Designing a minibinder against a CENP-V/GFA domain protein

The target, a CENP-V/GFA domain-containing protein from leotiomyceta: MTLSGSCMCGEIAYSSSSEPKVTALCHCVDCQKWTGSAYTSNAVVPEDSFQVKKGEPKWYDTIGESGGKNRHFFCSNCGSSLYGKLDIMPGDIVIKAGSLDNGATNLNNNVDVEFYCKDRVGFVAQQEEAKQLPRFIGSS

The starting binder, 92 residues long: SEEQEREFYRALRRIFDFIAQIYQFHGEDGRLTAAQRAELYDFMVHFLRREARRFGLPGYRRLTRDDFDRFFAAHGGRATADEFERFLRRLA

All structures and binding outcomes here are computed predictions, not measurements.

Helix 1 of the binder runs from target E19 and K21 across a nonpolar patch formed by target V22, M89, F115, F136 and I137. Helix 2 extends from target I137 and G138, past K131, to the acidic D112 and E129. Changes are always in the binder. Each candidate is built on and compared with the reference, the best design so far, beginning with the starting binder.

The first candidate is F18I/R50L/R54L. Binder F18 sits in the nonpolar patch, while R50 and R54 form salt bridges with target D112 and E129 respectively. The model predicts a much weaker interface. It cannot place this binder reliably, so no new contacts can be read and no single change blamed.

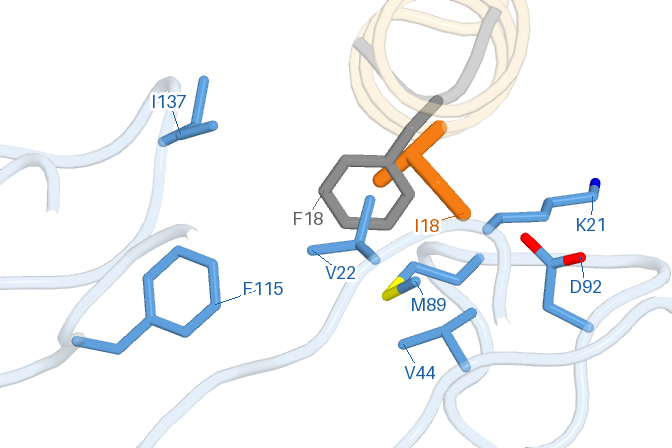
F18I near target V22, M89 and F115, with the old side chain gray, the new one orange and target residues blue. Here and below, any dashes link polar atoms that lie close in one sampled model; some don't hold up in repeat predictions, and the text doesn't count them.

H46S replaces a helix 2 histidine that lies against target K131 and hydrogen-bonds to the backbone of E129 and K131. The variant shows reduced predicted binding. Serine only grazes K131 and is probably too short to reach that backbone.

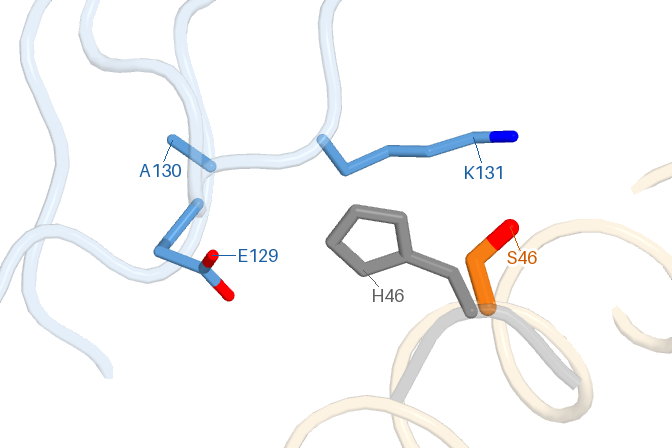
H46S beside target E129, A130 and K131.

F18W/F47L/R54H alters binder F18 in the patch, F47 against target D112 and K131, and R54, which bonds to target N110 and E129. It is a predicted loss for binding. Tryptophan keeps the old partners, but binder L47 and H54 find no lasting ones, which suggests the cost lies in helix 2.

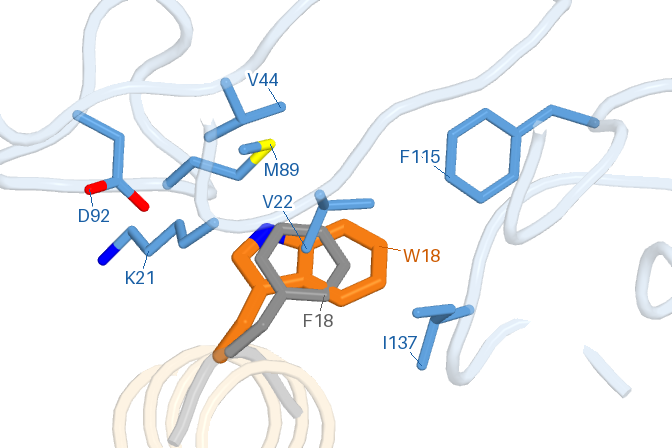
F18W among target V22, M89, F115 and I137.

In I19V/D42E/H46V, the old isoleucine touches target I137, the aspartate skims K131, and the histidine holds the E129 and K131 backbone. The model expects a weaker interface. Binder V19 and E42 behave like their predecessors, while V46 loses the backbone bonds, a plausible cause given the serine result.

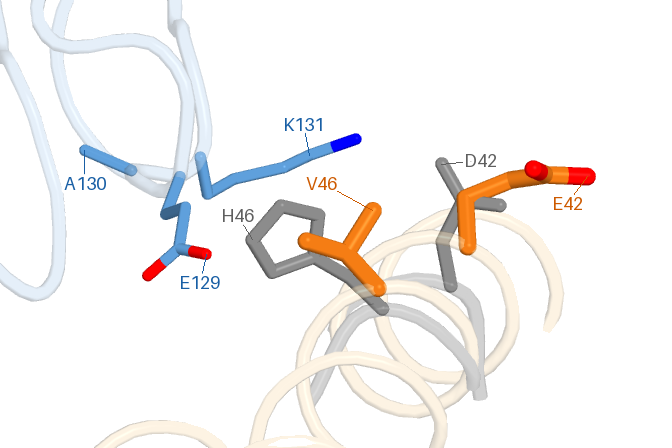
H46V and D42E near target E129, A130 and K131.

R14W replaces a helix 1 arginine that rests on target E19 and K21 and pairs with the charge of E19. The variant shows reduced binding in the prediction. Tryptophan settles on target K21 and V22, and the binder shifts. Nonpolar bulk seems a poor substitute for the salt bridge.

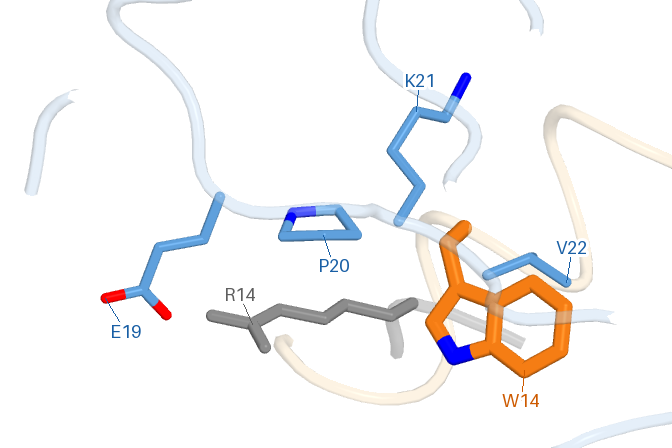
R14W beside target E19, K21 and V22.

Y23R changes a helix 1 tyrosine lying against target I137 and G138. It is predicted to be about binding-neutral, and is not kept. Arginine instead meets target I88, with a hydrogen bond between their backbones. Binder F25 takes over I137 and G138, which may compensate.

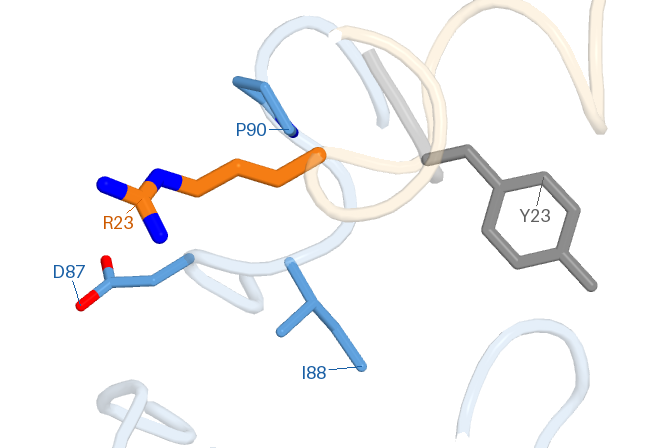
Y23R near target D87, I88 and P90, with the old binder laid onto the new pose.

H46F/R50K/R65Q changes the histidine at target K131, the arginine bonded to target V111, D112 and E129, and a helix 3 arginine without stable contact. The model predicts an interface of about the same strength, so the reference stands. Binder F46 covers target A130 and K131, K50 keeps E129 but loses the D112 salt bridge, and Q65 stays unengaged. New packing may offset lost polar bonds.

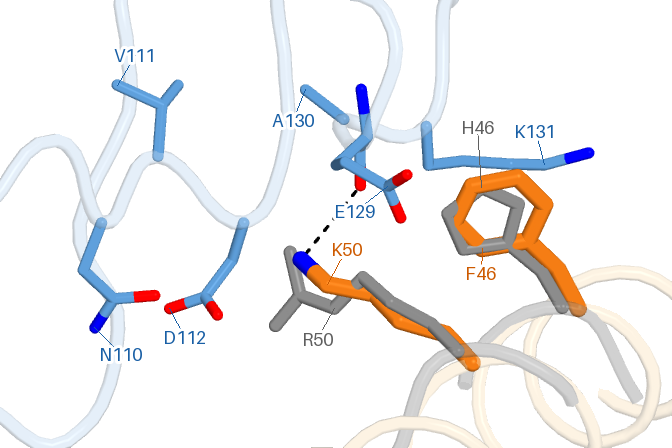
R50K and H46F near target D112, E129, A130 and K131.

F18L removes the ring that spans target V22, M89, F115 and I137. The variant shows lower predicted binding. Leucine retains only V22, so being hydrophobic is apparently not enough without the breadth to cover the patch.

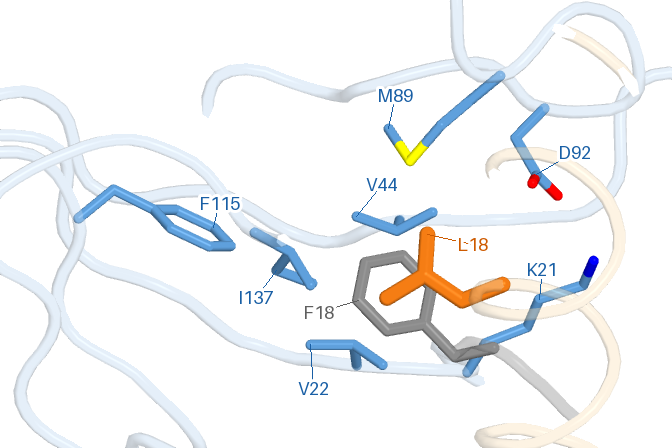
F18L among target V22, M89, F115 and I137.

R14V puts a small branched residue in place of the arginine paired with target E19. This is a computed loss for binding. Valine touches only target K21. Large and small nonpolar replacements both give up the salt bridge, which points to the charge as important.

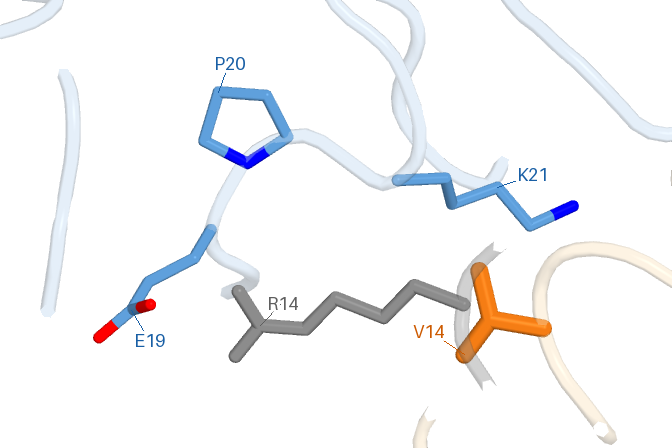
R14V beside target E19, P20 and K21.

R50E reverses the charge of the residue that bridges to target D112 and bonds to the V111 and E129 backbone. The model predicts a weakened interface. Glutamate sits close to target E129, and binder R54 loses its salt bridge there. Repulsion from this acidic region is the likely reason.

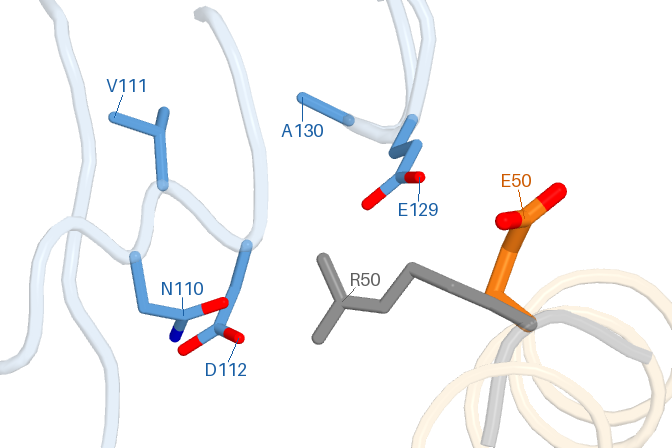
R50E near target V111, D112 and E129.

F25Y/H26Y/H46F changes two helix 1 residues with no persistent contacts, along with the histidine at target K131. The variant shows improved predicted binding and becomes the reference. Binder Y25 lies on target D87 and I88, while Y26 reaches S66, I88 and G138 and hydrogen-bonds to the G138 backbone. Binder F46 again covers target A130 and K131. The tyrosines plausibly help by widening the interface, though no change is isolated.

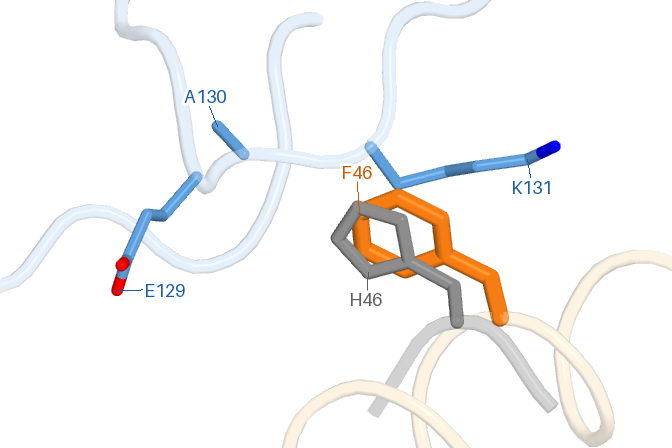
H46F beside target E129, A130 and K131.

Next comes I15V/Q21S/R65Q. Binder I15 skims target V22, and R65 has no regular partner. Binder Q21 touches target M89 and G91, bonding to the G91 backbone and to D92. The set is a predicted gain for binding and is carried forward. Serine keeps the D92 bond, binder V15 and Q65 contribute little or no contact, and Y25 gains target P90. A smaller residue at binder position 21 may let the helix settle against this loop, but the credit cannot be divided.

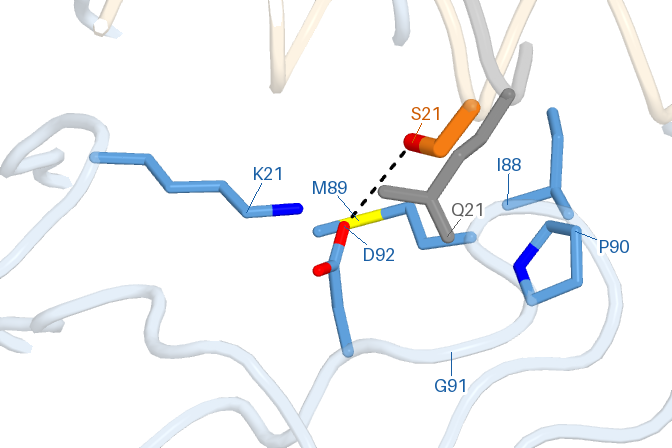
Q21S near target M89, P90, G91 and D92.

R14Q/V15L/F46Y alters the arginine paired with target E19, the valine skimming K21 and V22, and the ring on A130 and K131. The model expects a far weaker interface. Binder Q14 hardly reaches the target, L15 stays marginal, and Y46 adds a bond to the target E129 backbone. The missing salt bridge is the likeliest cause, though it may not explain so large a drop.

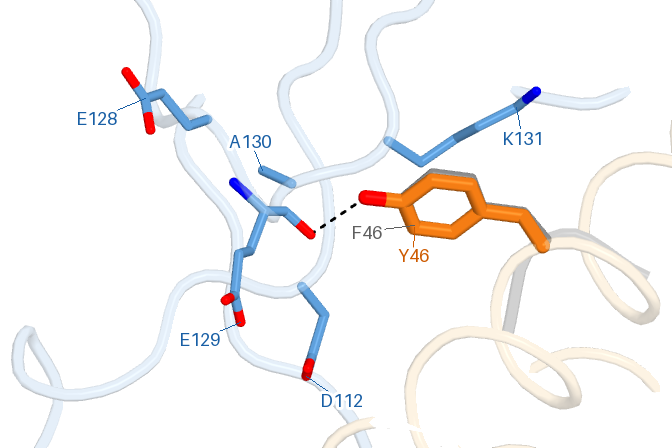
F46Y beside target E129, A130 and K131.

V15Y/E39N/L40M changes that marginal valine and two helix 2 residues resting on target I137, of which E39 also hydrogen-bonds to target G138 and S140. The variant shows reduced modelled binding. Binder Y15 gains target V22 and D112, but N39 and M40 largely let go, and F43 leaves target K131 and L133. The helix 2 losses seem to outweigh the tyrosine's gains.

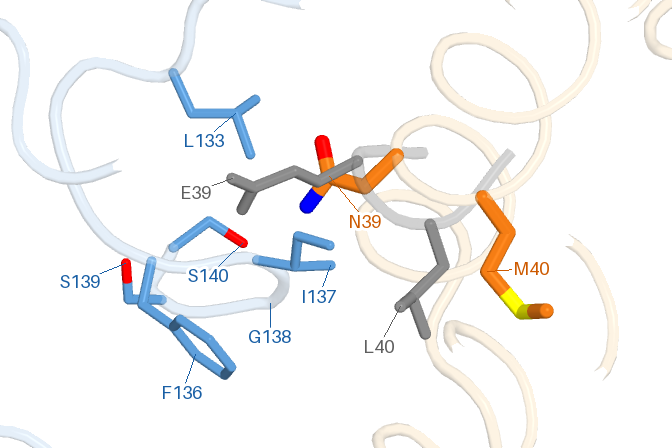
E39N and L40M near target I137, G138 and S140.

D17E/F18W/Q36F replaces an aspartate against target K21, the ring on V22, M89 and F115, and a helix 2 glutamine bonded to the target G138 backbone. It is a large predicted loss. Binder E17 keeps its partner, W18 touches more of the patch, and F36 lies on target I137 and G138 without the bond. Binder S21 and Y26 also lose their bonds to target D92 and G138, so the added bulk may displace its neighbours.

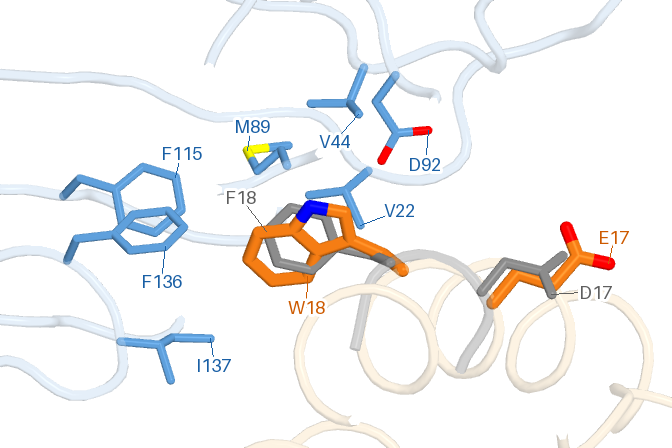
F18W and D17E near target V22, M89, F115 and F136.

Q36R changes only the glutamine bonded to the target G138 backbone. The model predicts a stronger interface, and this becomes the reference. Arginine keeps the bond and also lies against G138, while binder Y26 gains a bond to the target I137 backbone. A longer hydrogen-bond donor may hold this loop more snugly.

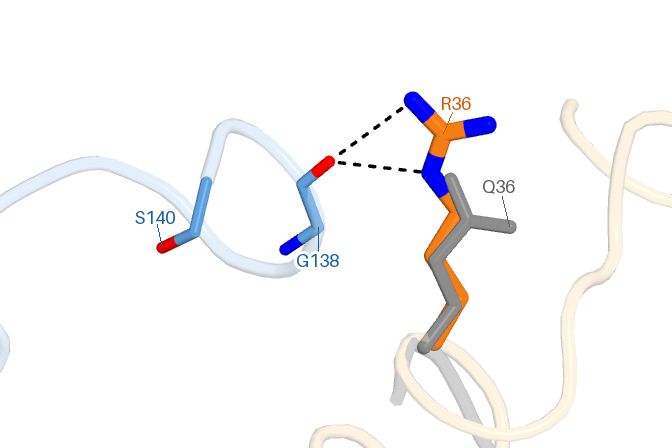
Q36R beside target G138 and S140.

R14F/F18L/F46I replaces the partner of target E19, the ring that now spans target K21, V22, V44, M89 and F115, and the ring on A130 and K131. The variant shows sharply reduced predicted binding. No trustworthy arrangement of the complex emerges, but the result fits the earlier single changes at binder positions 14 and 18.

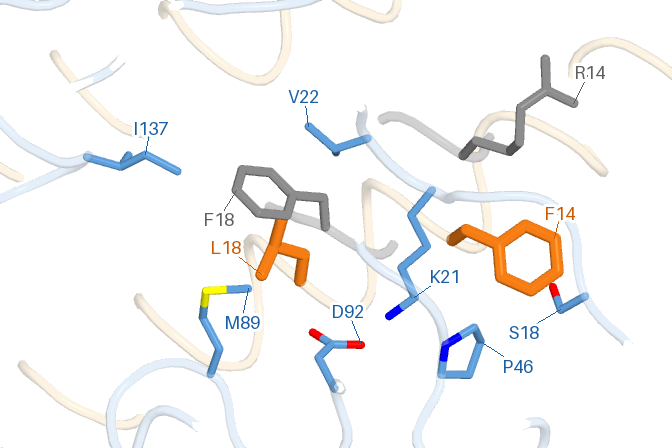
F18L and R14F near target K21, V22 and M89.

F18V/F46W/R50Q changes the same two rings and the arginine that engages target D112 and E129. It is a large computed loss for binding. Binder V18 reaches only target K21, W46 lies along E129, A130 and K131, and Q50 bonds to E129 but gives up D112. The vacated patch and lost salt bridge probably both matter.

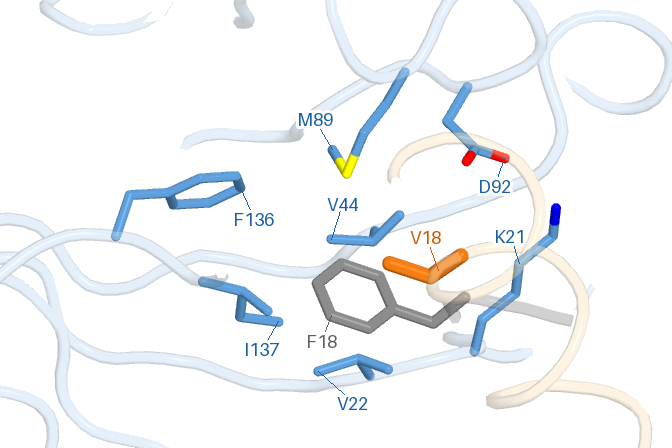
F18V among target K21, V22, V44 and M89.

In E39A/F43M/R53K, the old glutamate holds target I137 and G138, the phenylalanine spans V113, K131, L133 and I137, and the arginine forms a salt bridge with E129. The model predicts a weaker interface. Alanine makes only slight contact, methionine keeps just V113 and I137, and lysine finds no lasting partner. Any of these losses could contribute.

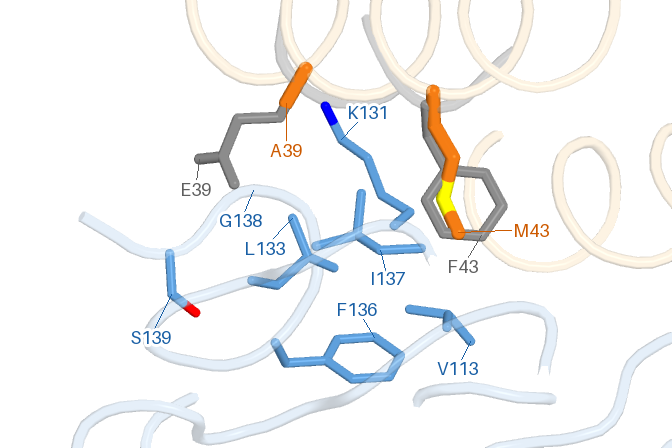
F43M and E39A near target V113, K131, L133 and I137.

The best design overall is the reference established by Q36R. It carries I15V/Q21S/F25Y/H26Y/Q36R/H46F/R65Q, its interface is modelled with confidence, and it is predicted to bind far better than the start.

Its sequence: SEEQEREFYRALRRVFDFIASIYQYYGEDGRLTAARRAELYDFMVFFLRREARRFGLPGYRRLTQDDFDRFFAAHGGRATADEFERFLRRLA

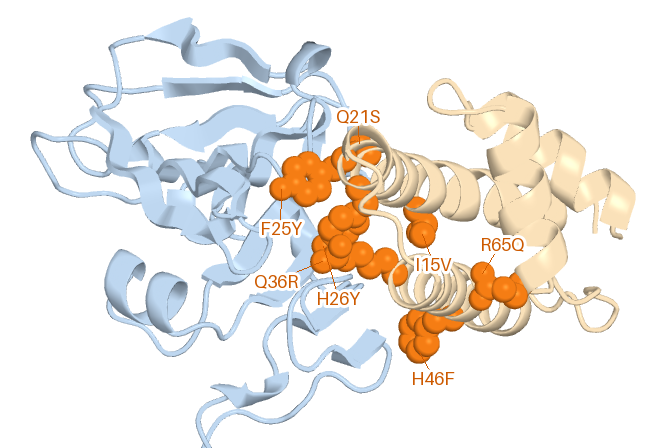
The whole final complex, with the target pale blue, the binder pale orange and side chains that differ from the start as orange spheres.

On binder helix 1, the predictions favor arginine at 14 to pair with target E19, and phenylalanine at 18 to cover the patch around target V22, M89 and F115. Single changes support both. They also favor tyrosines at 25 and 26 near target I88, and serine at 21 bonded to target D92, although these arrive only in groups.

On helix 2, they favor arginine at 36 and glutamate at 39 by the target G138 backbone, leucine at 40 on target I137, and phenylalanines at 43, 46 and 47 around target K131. Arginines at 50 and 53 suit the acidic target D112 and E129. Much of this evidence also comes from grouped changes.

The predictions argue against removing the charge at binder position 14, shrinking 18, putting a short side chain at 46 or placing an acid at 50. Tryptophan at 18 appears only in candidates with weaker predicted binding, so extra bulk deserves caution even when it touches more of the target.